Q: The target is S-formylglutathione hydrolase from Oomycota.

Target sequence: MELLKRVKAHDGYIKRYCHESEMTKCKMTFSIFLPSVASDAHKVPLLYYLAGLTCNDELFFTKASVALKAASIRGIAIVCPDTSPRGVTIEGQNDDWDFGTAAGFYVDATEPNWKEHYRMHSYVVKELPSLLSRNFPVLEEKKSIMGHSMGGHGALTLALRNGFYASVSTFAPISHPMECPWGMKAFTGYLGCDLEKWKEYDATYLMLQKGPIPQEILIDQGTEDSFYLDKQLLPEAFEAACKSVHQEMTIRFHDGYDHSYFFISTFVEEHINFHADALLA

Starting binder: AKLTALKKLRLRFADLYMKGQRIYRRGRDPGEAEREYRREFEAFLEFVAEHAGEASREELAEFFDWVLQYLMPEYKRRFRRFRREVLR

The two are predicted to dock like this:
């Protein structure tokens, strides 16, 4: 594992690493914030932040840095993995902004050209927790997850498929991808035309089949978000699924806010405290 | 292979939708973009007509309502006319 960058922030440190990944069979990059209280004698809980399309592992810490102040005060770490494999050669991987590079959709791809490297579900769920607990003063058993857009889809589906997150929250999540054109493009590309596989990565379907879960879910959505207005996010479908299975959840619609990090940065401190409450209980 | 008729139809529309996004995002001459998209839209209608008999009337009605949520406003009147012809 190679340290790429180290920056002091809010009395702690942001550290960026590159490592050879067993799950993706390529080099992967992540950034981790460690609060000053984190040490071998005092290991801290870990919050995963999953970024959206076109993003990488650094954007959250630079665009929503108010989250770091809250994390430092509450004594929790935050890890941001990259959004896809990098440095691999796959035909078509750079043709579109919303598929391939920076657009891994947090799935384990099954299509022949993608399945070797595009294994973001396994990377986040299976590889990172042990890698991080072995190399940093973080607790493997005390983890939560959040995300934005594509990463909101990731946060919801990973939490619904795996029972070990203490809490889950999202900004503007892609909530029902199997039922909108955007999600159908991504799933067809990564998973082929196998509807049973699509259901394994659709948060609305997973809630109907596997819910309720014991965790409360927090979702924030801007009302002027163009992807929301174009019906590519479908948070109301997820809300309806939650109600039908009696899942405790809060969804907030924020008048005038869009899809940007200005929206995220306005509300992210509340999300950090939401996760800290669950992780430190 | 494993697809229901309804899912096959929805995947074909998703292809049209994403092509439309790419056609209009290229910064091309607007008239050229419109002509290209119109060709793709008509090909989509031909595909639906060819495969409509594979779906139940209820599945087709559900499909048409779903398409109308996403279809460009300029093409909705033409599509509603097509819907009436198919469901007749």
């Amino acid at each position: 594992m190679e340290l790429l960058k180290r920056v002091k922030a809010h009395d702690g440190y942001i550290k960026r690493y590159c490592h050879e990944s067993e799950m993706t069979k390529c080099k992967m990059t992540f950034s981790i914030f460690l609060p000053s209280v984190a040490s071998d004698a005092h290991k801290v809980p870990l919050l995963y932040y999953l970024a959206g399309l076109t993003c990488n592992d650094e954007l959250f810490f630079t665009k929503a840095s108010v989250a770091l102040k809250a994390a430092s005060i509450r004594g929790i770490a935050i890890v941001c993995p990259d959004t896809s494999p990098r440095g691999v050669t796959i035909e078509g991987q750079n043709d579109d902004w919303d598929f391939g590079t920076a657009a891994g959709f947090y799935v384990d791809a099954t299509e022949p050209n993608w399945k070797e490297h595009y294994r973001m579900h396994s990377y986040v769920v299976k590889e990172l927790p042990s890698l991080l607990s072995r190399n940093f003063p973080v607790l493997e058993e005390k983890k939560s997850i959040m995300g934005h857009s594509m990463g909101g889809h990731g946060a919801l589906t990973l939490a619904l498929r795996n029972g070990f997150y203490a809490s889950v929250s999202t900004f503007a999540p892609i909530s029902h991808p199997m039922e909108c054109p955007w999600g159908m493009k991504a799933f067809t590309g990564y998973l082929g035309c196998d509807l049973e596989k699509w259901k394994e990565y659709d948060a609305t379907y997973l809630m109907l089949q596997k819910g309720p879960i014991p965790q409360e879910i927090l979702i924030d959505q801007g009302t002027e978000d163009s992807f929301y207005l174009d019906k590519q996010l479908l948070p109301e479908a997820f809300e309806a699924a939650c109600k039908s299975v009696h899942q405790e959840m809060t969804i907030r619609f924020h008048d005038g806010y869009d899809h940007s990090y200005f929206f995220i940065s306005t509300f992210v401190e509340e999300h950090i405290n939401f996760h800290a409450d669950a992780l430190l209980a | 292979a494993k697809l229901t008729a309804l899912k096959k139809l929805r995947l074909r529309f998703a292809d049209l939708y994403m092509k439309g996004q790419r056609i209009y995002r290229r910064g091309r001459d607007p008239g050229e973009a419109e002509r290209e998209y119109r060709r793709e839209f008509e090909a989509f209608l031909e595909f639906v007509a060819e495969h409509a008999g594979e779906a139940s009337r209820e599945e087709l009605a559900e499909f048409f309502d779903w398409v109308l949520q996403y279809l460009m406003p300029e093409y909705k009147r033409r599509f509603r006319r097509f819907r009436r012809e198919v469901l007749r």

A: Every structure and every effect on binding described here is computed, not measured.

Q: What does R22Q do to the binder?

A: Predicted affinity falls, so the starting design remains the template for the next mutant. R22, in helix 1, lies near the target's K185, and removing a like charge might seem helpful. But the mutant cannot be placed reliably on the target, and the contacts don't explain the loss.

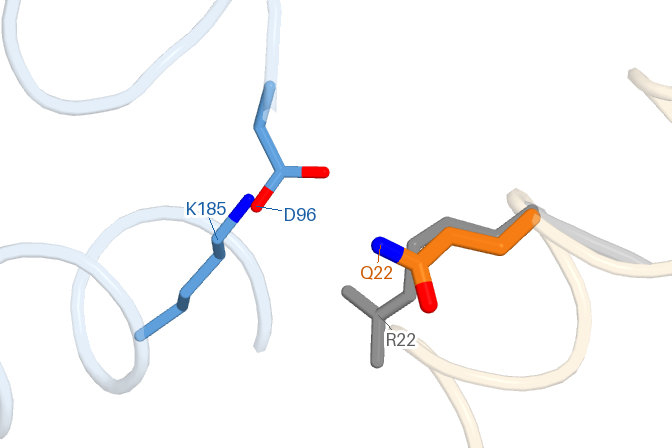
R22Q overlaid on the template's pose near target D96 and K185, with the old side chain gray, the new one orange and target residues blue. These views use one predicted model apiece and draw its polar contacts as dashes; the text goes by what most predictions agree on, which may be fewer bonds.

Q: How about W66K, in helix 3?

A: It is predicted to be damaging. W66 hydrogen-bonds to the backbone of the target's E179 and rests against C180, P181 and M184. The mutant's placement is uncertain, but a charged, flexible lysine probably covers this nonpolar patch poorly.

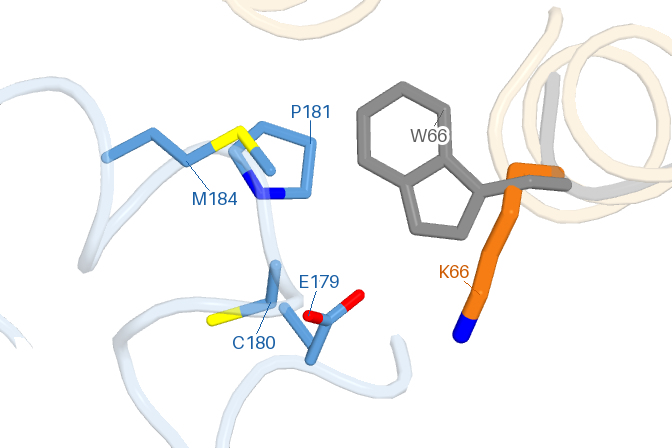
W66K overlaid on the template's pose, with target E179, C180, P181 and M184.

Q: And K2L, in the opening loop?

A: It is predicted to be tolerated, with no real gain, so K2 stays. Neither side chain makes a lasting contact with the target.

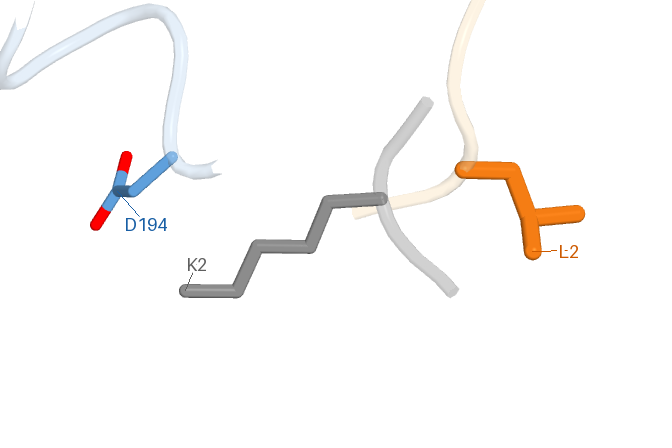
K2L shown with target D194.

Q: What about L3A, next door?

A: Predicted binding is weaker. L3 touches the target's C193, which alanine may be too short to reach, though the model leaves the mutant's position unresolved.

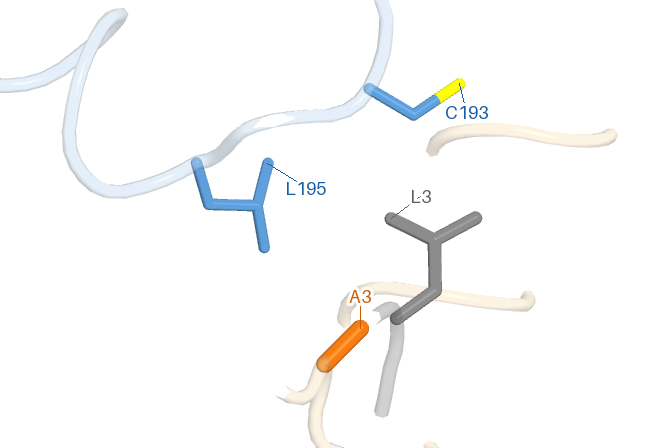
L3A shown with target C193 and L195.

Q: And L3M?

A: That also ranks worse, again without a dependable binding mode. Methionine is long and nonpolar, so leucine's branched shape may matter as well as its reach.

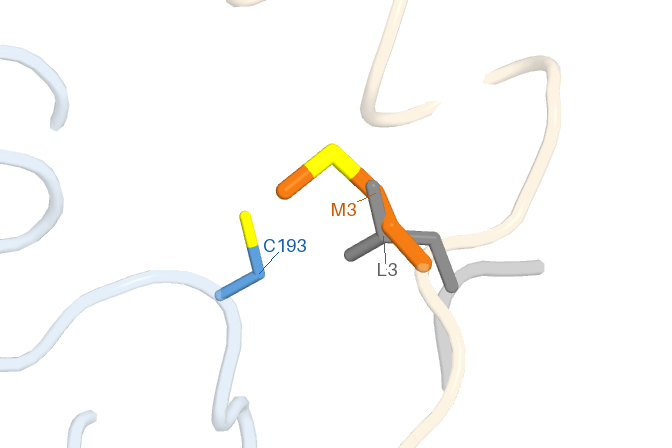
L3M shown with target C193.

Q: What happens with L11M, in helix 1?

A: The result is a predicted loss. L11 sits against the target's W198. The mutant's arrangement is unclear, but the more flexible methionine may fit that ring less snugly.

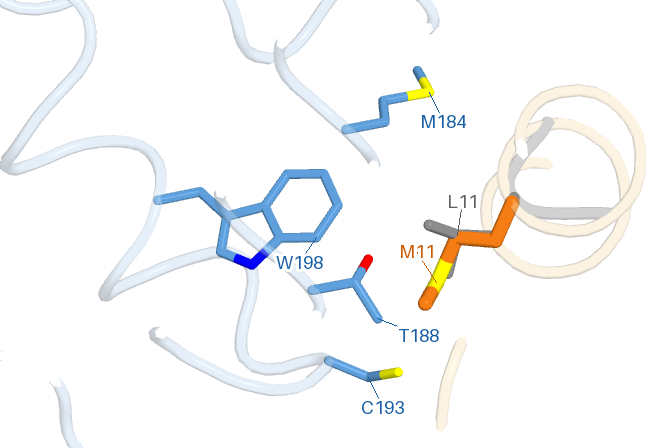
L11M overlaid on the template's pose, with target M184, T188, C193 and W198.

Q: How does R10K fare?

A: Predicted affinity rises sharply, and this mutant becomes the template. Like arginine, lysine forms a salt bridge from helix 1 to the target's E179 and lies against M184. Elsewhere, the binder's R25 loses contact with target W97. Lysine's slimmer tip may fit more easily, but the contacts don't account for so large a gain.

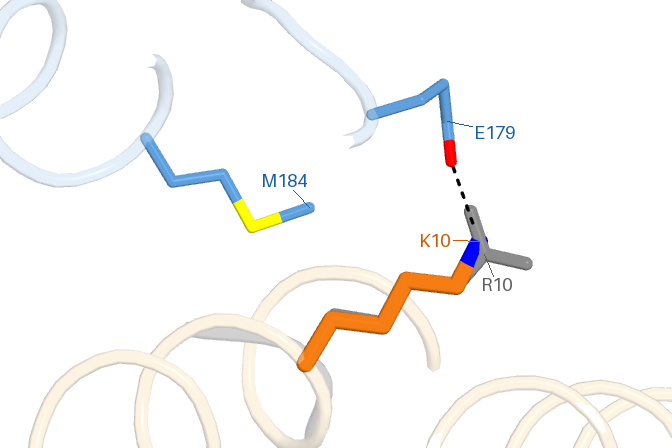
R10K shown with target E179 and M184.

Q: What does L11A do on that template?

A: Predicted binding is far weaker. L11 now touches both M184 and W198 of the target. The mutant has no reliable placement, but alanine would presumably leave a gap between those hydrophobic side chains.

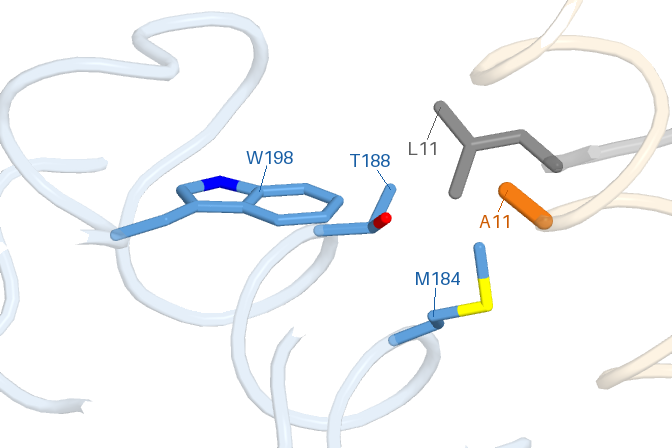
L11A shown with target M184, T188 and W198.

Q: And H51K, in helix 2?

A: It ranks about the same and is not kept. Neither histidine nor lysine engages the target consistently from here.

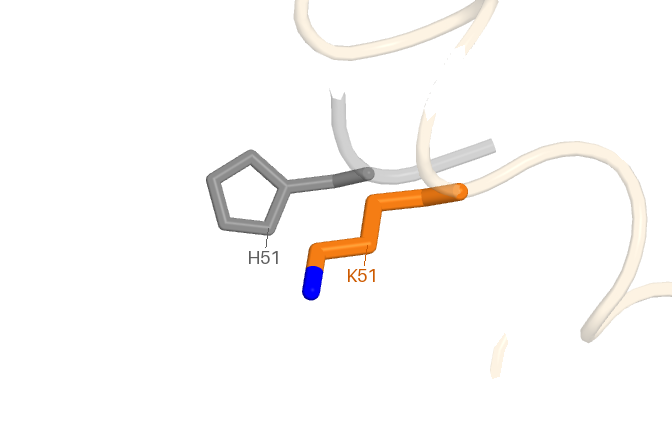
H51K, with no target residue close enough to draw.

Q: What about K7F, in helix 1?

A: It is predicted to be advantageous and joins K10 in the template. K7 hydrogen-bonds to the backbone of the target's M178, pairs with E179 and touches L195. Phenylalanine gives up the polar links, keeps L195 and adds W198. Meanwhile the binder's L11 gains target C193, R25 regains W97, and L3 loses a contact with L195. Covering this hydrophobic patch seems worth more than the lost bonds, perhaps because K10 still pairs with E179.

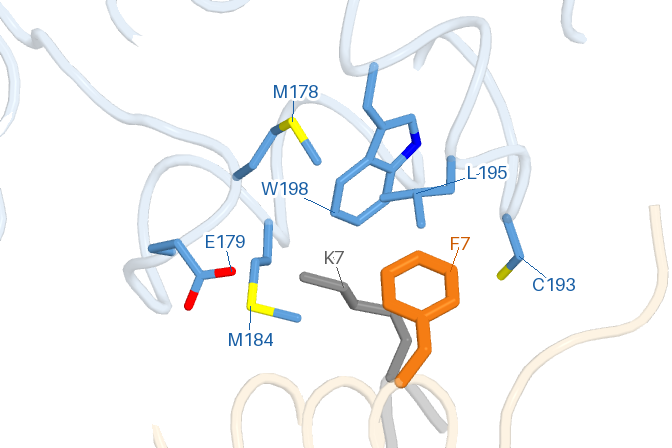
K7F shown with target M178, E179, M184, C193, L195 and W198.

Q: What if K10R and Y17L come together?

A: The pair ranks worse. R10 keeps the contacts with the target's E179 and M184. L17, further along helix 1, still touches target P181 but cannot make tyrosine's hydrogen bond to Q232. The binder's F7 gains C193, while its A14, M18 and R25 part from M184, W182 and W97, respectively. The earlier preference for K10 makes the reversal a plausible cause, but neither change is isolated here.

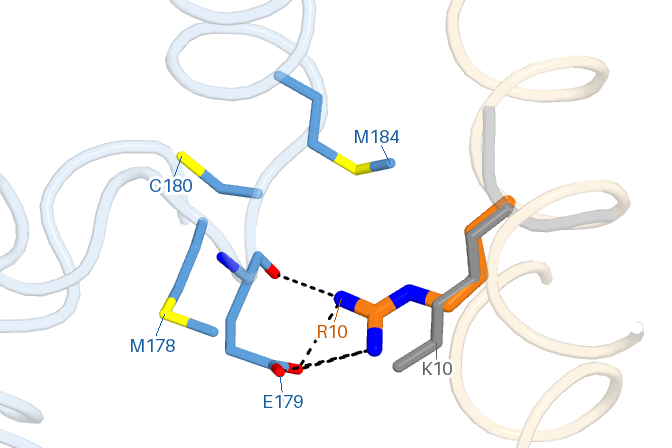
K10R shown with target M178, E179, C180 and M184.

Q: How does Y70M do, in helix 3?

A: Predicted affinity is essentially unchanged, so Y70 stays. Methionine keeps tyrosine's contacts with the target's P181 and K231, but loses C180 and the hydrogen bond to K231's backbone, which therefore looks dispensable. Among other shifts, the binder's Y17 switches its hydrogen bond from target Q232 to D230, and Q69 lets go of K231.

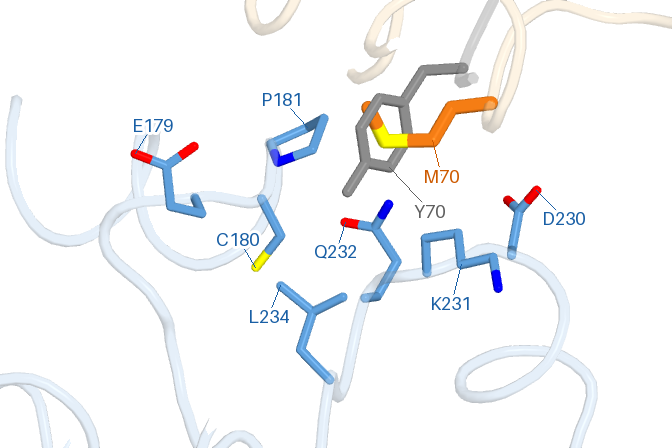
Y70M shown with target E179, C180, P181, D230, K231, Q232 and L234.

Q: And L11G with Y17N?

A: Together they bring a large predicted loss, and the binder's position becomes uncertain. Glycine removes the side chain that meets the target's M184, C193 and W198, and tends to loosen helices. Asparagine replaces the ring that lies on P181 and bonds to Q232. L11A suggests that shrinking position 11 could be enough, but the two effects can't be separated.

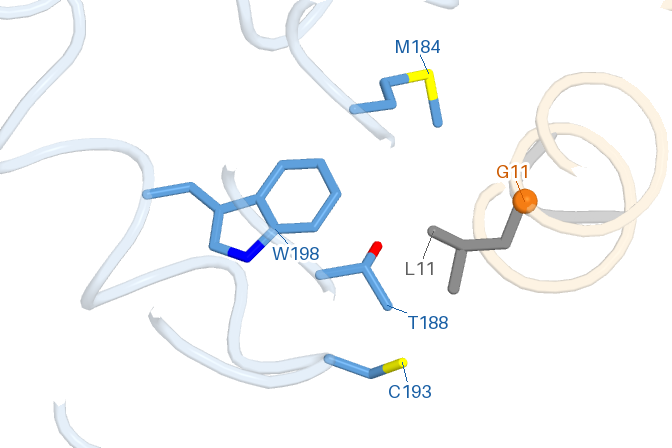
L11G overlaid on the template's pose, with target M184, T188, C193 and W198.

Q: What about Y70K?

A: Predicted affinity falls steeply. Lysine still touches the target's P181 and K231 and even keeps the backbone hydrogen bond. C180 is lost and the binder's Y17 switches to D230, but both also happen with the tolerated methionine. A likelier cause is the positive charge beside target K231. The binder's L11 also loses C193 and W198, which may contribute.

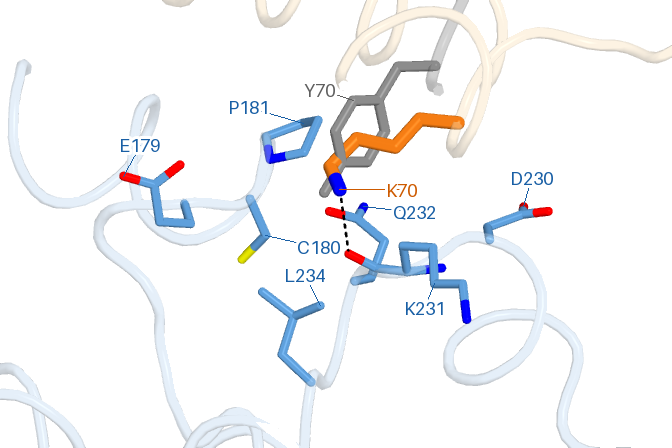
Y70K shown with target E179, C180, P181, D230, K231, Q232 and L234.

Q: What does R25G do, in helix 1?

A: It is predicted to be neutral, and the template keeps R25. The contact with the target's W97 disappears, while the binder's F7 picks up C193. Touching W97 appears to add little.

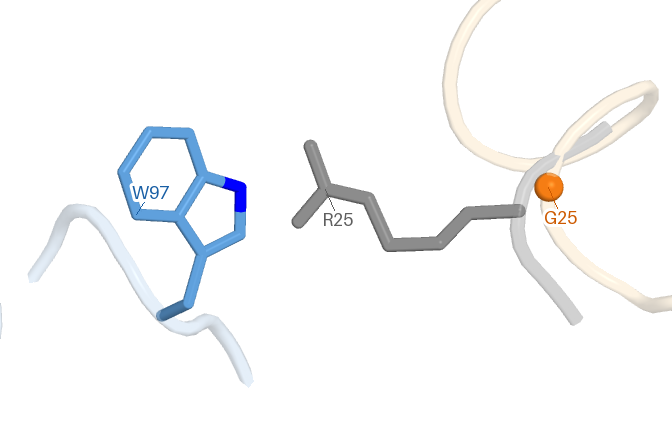
R25G shown with target W97.

Q: And Y17H with E42D?

A: Predicted binding is stronger, and both changes are kept. H17 holds a ring against the target's P181 and hydrogen-bonds to D230 instead of Q232. The binder's Q21 now bonds to D230 too, and its M18 reaches P181. Position 42, in helix 2, has no persistent target contact with either residue. Histidine, a compact polar ring suited to aspartate, is thus the likelier contributor, though it is never tried alone.

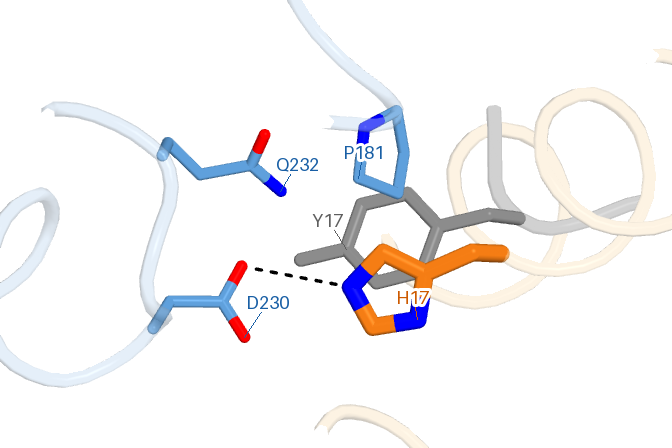
Y17H shown with target P181, D230 and Q232.

Q: Which design ranks best overall?

A: That last mutant, carrying K7F, R10K, Y17H and E42D. Its predicted binding is far stronger than the starting design's, and its interface is modelled with confidence.

Final binder: AKLTALFKLKLRFADLHMKGQRIYRRGRDPGEAEREYRREFDAFLEFVAEHAGEASREELAEFFDWVLQYLMPEYKRRFRRFRREVLR

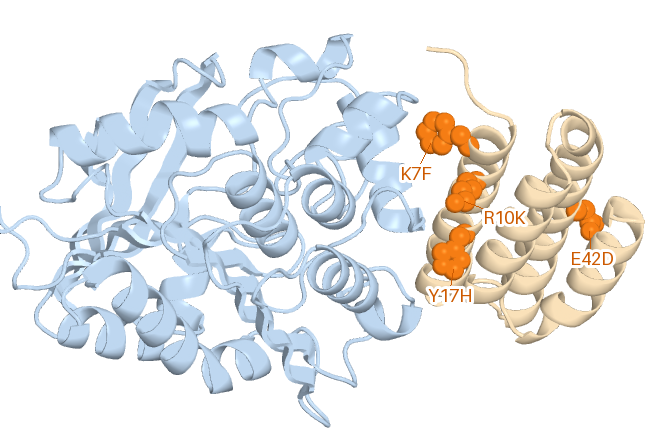
The whole final complex, with the target pale blue, the binder pale orange and side chains that differ from the start as orange spheres.

Q: What does this target want from a binder?

A: The predictions favor hydrophobic cover for the target's M184, C193, L195 and W198, supplied by leucines at binder positions 3 and 11 and phenylalanine at 7. Beside these, they favor lysine over arginine at 10 to pair with target E179.

Around the target's P181, they favor tryptophan at 66 and a large uncharged residue, tyrosine or methionine, at 70. Position 17 probably suits a polar ring such as histidine, which joins the binder's Q21 in bonding to target D230.

They disfavor alanine or methionine at 3 and 11, lysine at 66 or 70, and, for unclear reasons, glutamine in place of R22. Binder positions 2, 25 and 51 accept the changes tried with little predicted effect.